# Mutating a nanobody against RaiA

The target, bacterial ribosome-associated translation inhibitor RaiA: MNITLSYKDVEHREPVEREIARHKTKLSRLLKRYAPDLVQVHGAFEKHPRRAQYEFSLNLSLPTGTLHANAQGPDLRTSVKEAFAELVRQLHKHQGKLRREHEWKRKRSRRAAGD

The starting nanobody: EVQLVESGGGLVQTGDSLRLSCAASGSDLSDYGGAWFRQAPGKQRELVARVTIDGKTNYADFAKVRFTISRDTAKQTVYLQMSSLRPEDTAVYYCAVADIYATYWGQGTQVTVSS

The two are predicted to dock like this:
Amino acid sequence: MNITLSYKDVEHREPVEREIARHKTKLSRLLKRYAPDLVQVHGAFEKHPRRAQYEFSLNLSLPTGTLHANAQGPDLRTSVKEAFAELVRQLHKHQGKLRREHEWKRKRSRRAAGD
Amino acid sequence: EVQLVESGGGLVQTGDSLRLSCAASGSDLSDYGGAWFRQAPGKQRELVARVTIDGKTNYADFAKVRFTISRDTAKQTVYLQMSSLRPEDTAVYYCAVADIYATYWGQGTQVTVSS
């Protein structure tokens, strides 16, 4: 799984990329059912020097829909960690919703076909 | 389960246009994201374009200007409109669709672009 990144007001990208790598493995595991090329992840990292804040956002594009997560924090690790945690929470919710809809449609089809 | 049949391939000249079609049956295409992949001789299969169920599209760099993916759920078909074809586009083109459970593949259609 490849994550594309964009940056604003960031001098050194390596610490950001290193922190993102800590979370990539878990996300890849959750998404292994898709062909890797059907999953697109874009991360955007911004440093707000005057506010002493770091902002990280993630866009996850799946065959079944798109998800967006955003977090701000006082440091790079916090903003990245919280954005990934939010994305994972949304992914579980998204998959759960679609699984329930699929089961409901199958149940209706069996009933209509001649219960 | 969903079944896919590709059509529209063939032999064309450099600069020509060609529209590939992928007919879906056995399930409602509106529940699936769609994609086109290609594989040239001796190369790995690569994504050309994909569209999510909510209409978001992504293209490989070589396809961004020249190719357009679309879905017509009323006709249960995924399309790939190809223009300004080049000999480098010669490959077997595969349709794919995906839900939360799996990715499903067609058998492929040959596109050959002569100089």

Residues are numbered sequentially along each chain, not by an antibody scheme. The nanobody's CDR2 lies along RaiA's S61 to T66, where a loop containing P63 and T64 joins two strands. CDR3 reaches that loop, target R33 and the helix carrying L98, R99 and H102. Binder framework residues F37 and L47 cover the patch at target D37 and L38, while binder D31 in CDR1 forms a salt bridge with target K105.

Every structure here, and every gain, loss or lack of change, is a computed estimate rather than a measurement. Each mutant is made from the parent, the best design so far.

## K56R and Y101F

What comes of two conservative mutations, K56R in CDR2 and Y101F in CDR3?

They are expected to make little difference, and the parent stays. Arginine rests against target T66 as lysine does, and phenylalanine keeps the contact with target H102. This suggests that the tyrosine hydroxyl adds little here.

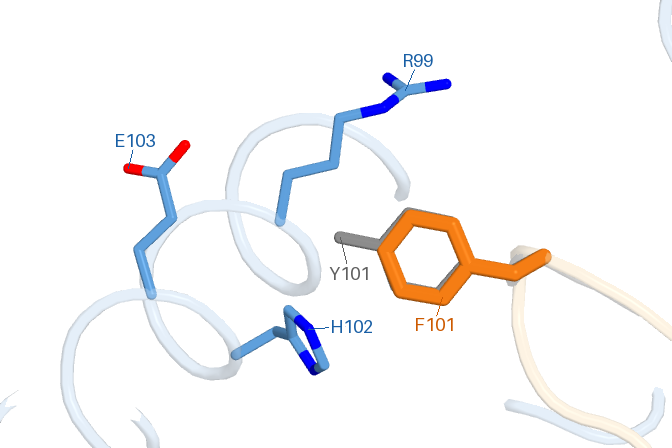
Y101F beside target R99, H102 and E103, with the old side chain gray, the new one orange and target residues blue. Here and below, any dashes link polar atoms that lie close in one sampled model; the text follows the consensus of the predictions, so the two can differ.

## A98W

How does the nanobody fare with A98W in CDR3?

This mutation is expected to hurt badly and is dropped. The alanine methyl sits against target P63, whereas the mutant cannot be placed on RaiA with confidence. An indole ring probably needs far more room than this spot offers.

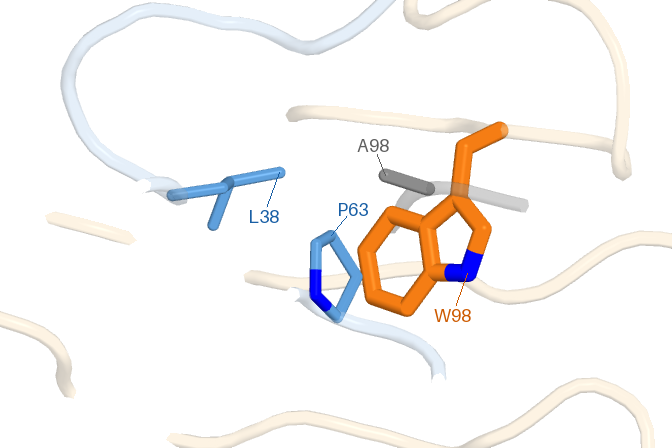
A98W with target L38 and P63.

## T52S and D99N

What happens when T52S removes a methyl from CDR2 and D99N removes a charge from CDR3?

The pair is expected to help, and this mutant becomes the parent. Serine keeps the contact with target P63 and adds G65, perhaps because a smaller residue fits closer to the loop. Position 99 only grazes target Y34 and T64 in either form. Binder R50 shifts its hydrogen bond from target S61 to the L62 backbone, binder N58 bonds to S61 instead, and binder I100 gains contact with Y34.

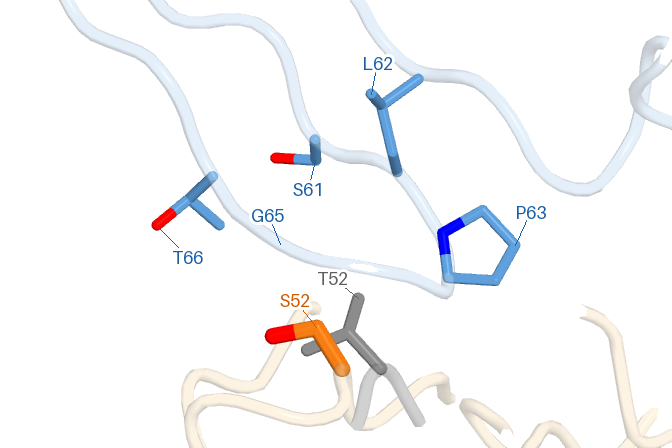
T52S beside target S61, L62, P63, G65 and T66.

## Y32W and S52T

And if Y32W enlarges a CDR1 ring while S52T restores the threonine?

That is expected to hurt, so neither is kept. Both rings merely brush target P63. Threonine loses the contact with target G65, and binder R50 regains its bond to target S61. This partial reversal fits a preference for serine at 52, although neither mutant tests that position alone.

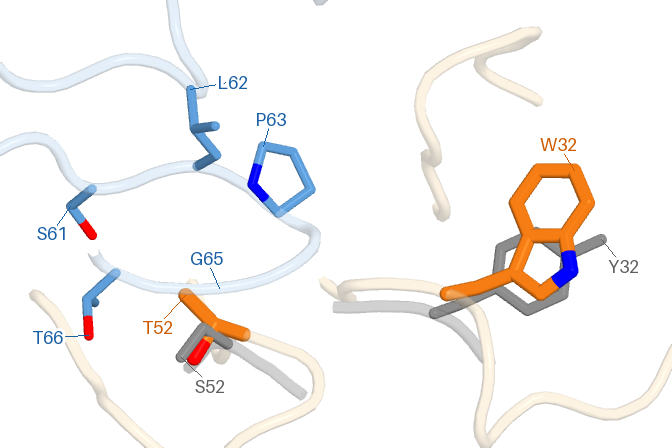
S52T and Y32W with target S61, L62, P63, G65 and T66.

## G33W and A35I

What do G33W and A35I do in CDR1?

Together they are expected to hurt severely, and the parent stands. Binder G33 makes a backbone-to-backbone hydrogen bond with target P63, and binder A35 lightly touches target L38. The mutant has no reliable bound arrangement, plausibly because added bulk holds the two backbones apart.

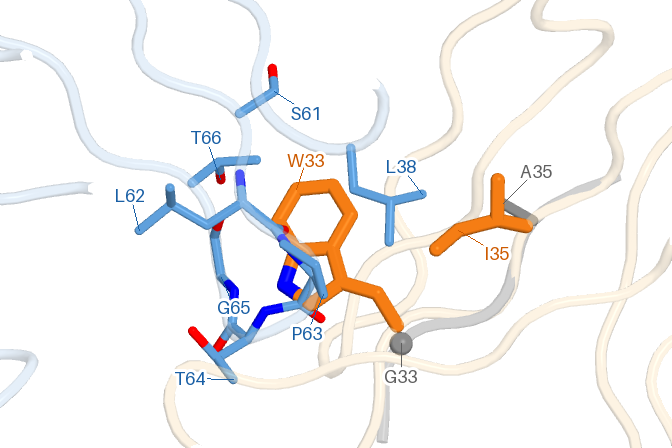
G33W and A35I laid onto the parent's pose, with target L38 and S61 through T66.

## K56I and I100V

How about K56I in CDR2 with I100V in CDR3?

These are expected to help, and both carry forward. Valine keeps the packing against target L98 and R99, trades Y34 for Q95, and shows the backbone hydrogen bond to target R33 seen in the starting design. The shorter side chain may sit better against the helix. Isoleucine at 56 has less contact with target T66 than lysine does. Binder R50 gains packing against target L38, but CDR2 loses contacts at target S61, G65 and T66, so the contacts only partly explain the result.

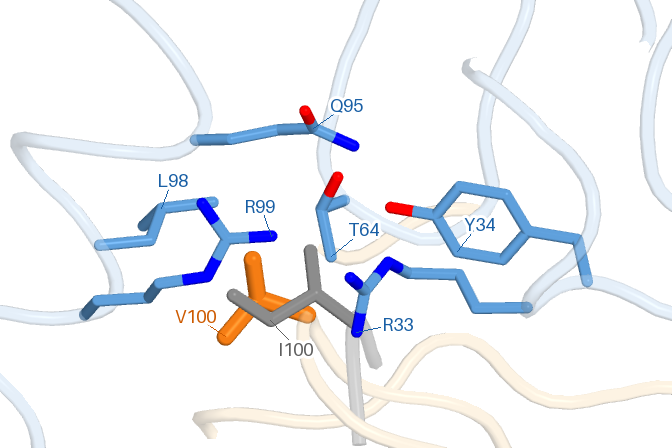
I100V among target R33, Y34, T64, Q95, L98 and R99.

## R50W and V100D

What follows from R50W in CDR2 and V100D in CDR3?

They are expected to hurt greatly and are discarded. In the parent, R50 lies against target L38 and S61 and bonds to the L62 backbone, while V100 meets target Q95, L98 and R99. No trustworthy complex emerges for the mutant. A rigid ring may fit poorly where arginine bends, and aspartate would put a charge against nonpolar L98.

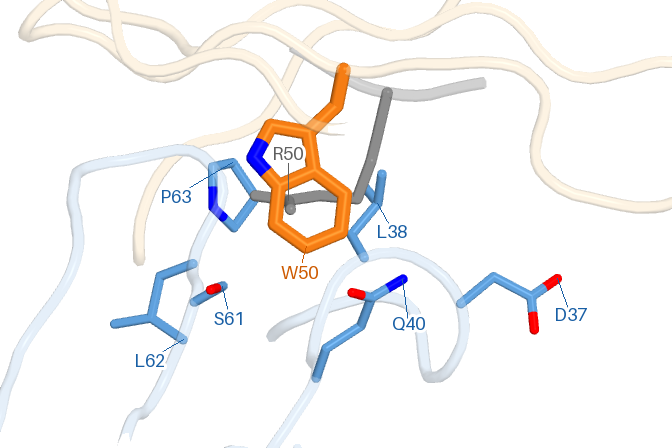
R50W with target D37, L38, Q40, S61, L62 and P63.

## S52P and N99I

Where do S52P and N99I lead?

The combination is expected to hurt a great deal, leaving the parent in place. Binder S52 sits against target P63, and binder N99 skims target Y34, T64 and H102. The mutant's position on RaiA is uncertain. Proline may distort CDR2, or branched isoleucine may crowd CDR3.

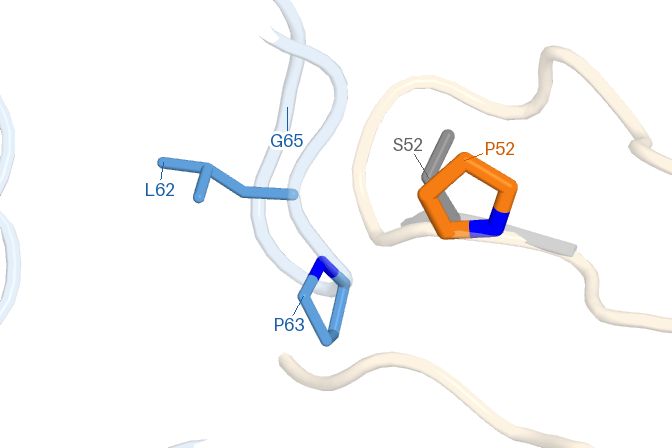
S52P laid onto the parent's pose, beside target L62, P63 and G65.

## D54V and T103G

What is the effect of D54V in CDR2 with T103G in CDR3?

These mutations are expected to hurt sharply, and neither stays. Binder D54 only brushes target G65 and T66, as binder T103 does target R33, Y34, A35 and L38. Such light contacts do not explain why the mutant lacks a dependable pose, though glycine might loosen the end of CDR3.

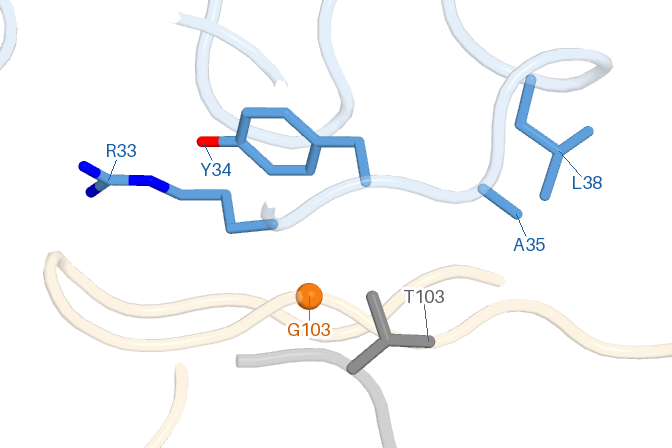
T103G with target R33, Y34, A35 and L38.

## A102G

What does removing one methyl from CDR3 with A102G do?

It is expected to help and joins the parent. Alanine grazes target R33, glycine grazes both R33 and Y34, and binder R50 stops packing against target S61. These small shifts offer no clear explanation. Glycine may let the loop adopt a backbone shape that suits this surface.

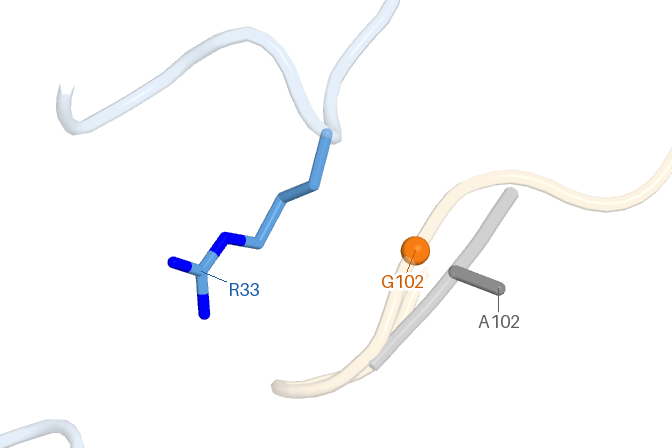
A102G beside target R33.

## D54P and T103M

How do D54P in CDR2 and T103M in CDR3 change things?

Together they are expected to help, giving a new parent. Proline rests against target G65, which aspartate hardly reaches. Binder T103, by now hydrogen bonded to the backbone of target R33 and A35, gives way to a methionine lying against target Y34, A35 and L38. A flexible nonpolar chain plausibly suits that hydrophobic patch, though its effect cannot be separated from the proline's. In the framework, F37 moves from target D37 to A35, and the L47 backbone gains a hydrogen bond to D37.

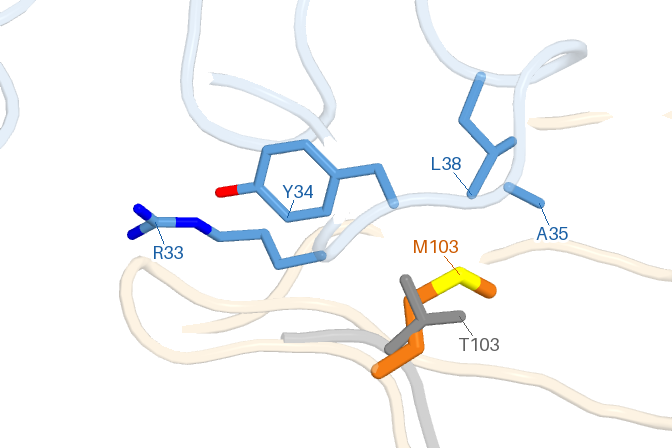
T103M with target R33, Y34, A35 and L38.

## A35D and I56N

What if A35D and I56N bring polar groups into CDR1 and CDR2?

They are expected to hurt heavily and are left behind. Binder A35 is just within reach of target L38, and binder I56 of target T66. The mutant finds no convincing placement. Burying a carboxylate near leucine is a likely cost, though the asparagine may contribute.

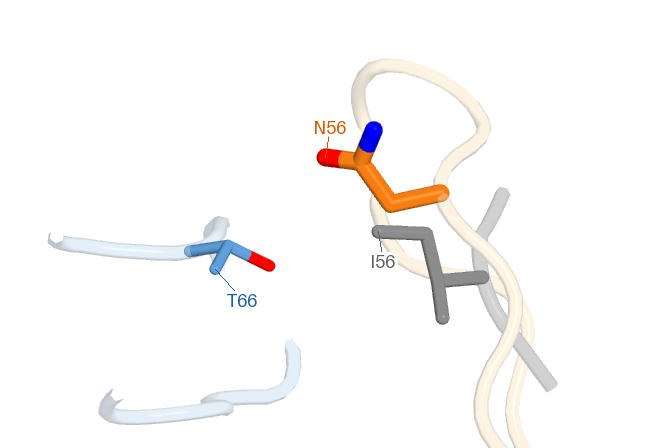
I56N beside target T66.

## R50M and G102S

How does a mutant carrying R50M and G102S compare?

The two mutations are expected to hurt considerably, so the parent is retained. Methionine packs against target L38, L62 and P63 but cannot make arginine's hydrogen bond to the L62 backbone. Serine loses glycine's light touch on target R33 and Y34. Other contacts rearrange, with some gains, but binder L47 loses its bond to target D37 and binder A98 its packing against Y34. Either the missing arginine bond or a reshaped CDR3 could be responsible.

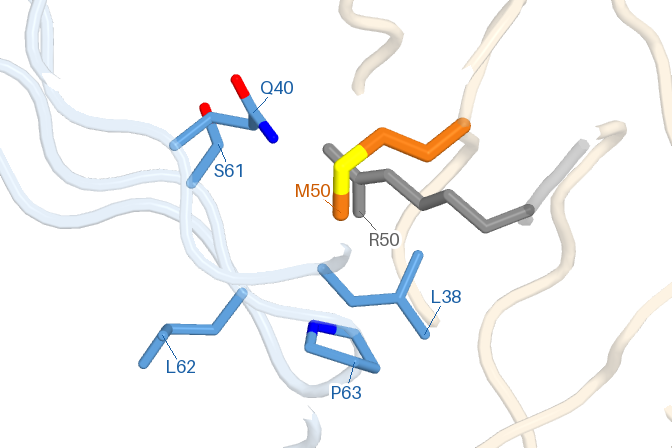
R50M with target L38, Q40, S61, L62 and P63.

## Y101L and G102F

What about the neighboring CDR3 mutations Y101L and G102F?

This pair is expected to hurt badly and is set aside. Binder Y101 lies against target R99 and H102, with binder G102 close to target R33 and Y34. The mutant cannot be modelled reliably on the site. Leucine may cover the helix less well than a flat ring, and phenylalanine may not fit where glycine does.

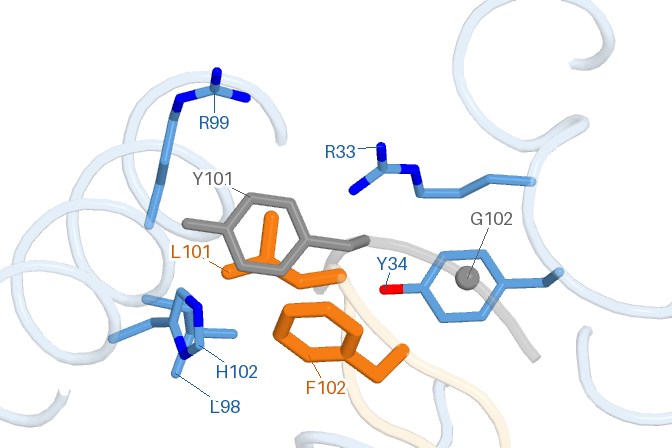
Y101L and G102F with target R33, Y34, L98, R99 and H102.

## N99S and V100T

What results when N99S and V100T put two hydroxyls into CDR3?

They are expected to hurt, and the parent is unchanged. The backbone hydrogen bonds from these positions to target Y34 and R33 survive, and binder F37 regains contact with target D37. Threonine, however, keeps only target Q95 and L98 of valine's packing partners, losing R99. Since the two side chains are similar in shape, the spot may prefer a methyl to a hydroxyl.

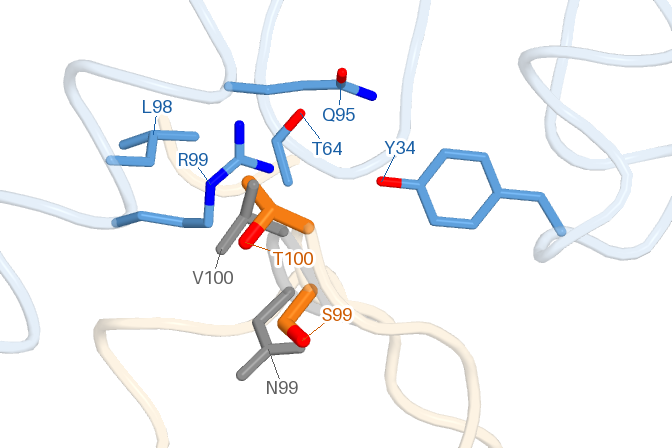
V100T and N99S with target Y34, T64, Q95, L98 and R99.

## M103W

How does M103W play out in CDR3?

On its own it is expected to hurt severely, so methionine stays. Methionine fits against target Y34, A35 and L38, while tryptophan yields no credible complex. Both are hydrophobic, which points to size and rigidity as the likely problem.

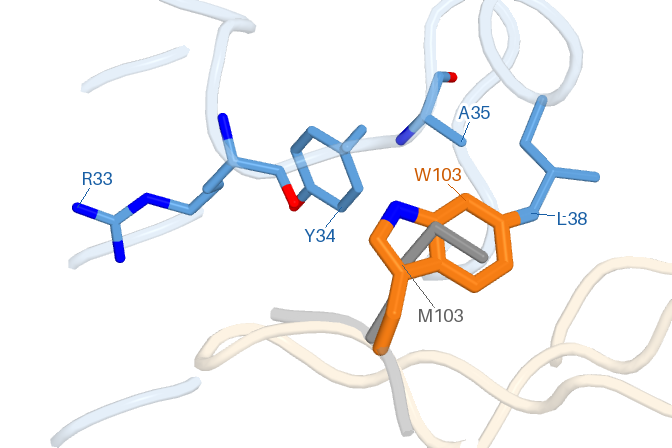
M103W with target R33, Y34, A35 and L38.

## The resulting nanobody

The best design overall: EVQLVESGGGLVQTGDSLRLSCAASGSDLSDYGGAWFRQAPGKQRELVARVSIPGITNYADFAKVRFTISRDTAKQTVYLQMSSLRPEDTAVYYCAVANVYGMYWGQGTQVTVSS

It carries T52S, D54P, K56I, D99N, I100V, A102G and T103M. Together these are expected to help greatly relative to the start, and the interface is predicted with confidence.

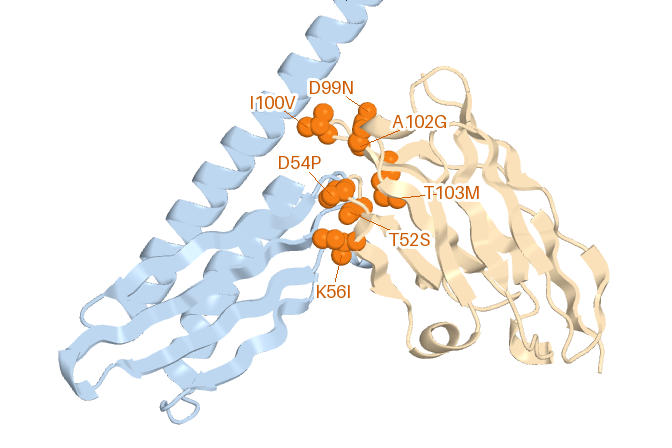
The final complex, with RaiA pale blue, the nanobody pale orange and side chains that differ from the start as orange spheres.

## What does RaiA want from a binder?

Around target L62 to G65, the predictions favor a close-fitting CDR2: arginine at 50 to combine packing with a hydrogen bond, a small serine at 52, the I53 backbone paired with target P63, and proline at 54. Binder F37 and L47 cover target A35, D37 and L38, and binder D31 keeps its salt bridge to target K105, although these three binder residues are never varied.

In CDR3, they favor alanine at 98, a compact nonpolar valine at 100 and an aromatic ring at 101, the last two facing the target's helix. The backbones of N99 and V100 bond to target Y34 and R33. Glycine suits 102, and flexible methionine at 103 suits the patch of target Y34, A35 and L38. Many of these preferences come from paired mutations and remain inferences.

The clearest thing to avoid is tryptophan at binder 98 or 103. With less certainty, the predictions also disfavor bulk at binder 33, 35 and 102, negative charge at 35 or 100, proline at 52, and replacing R50.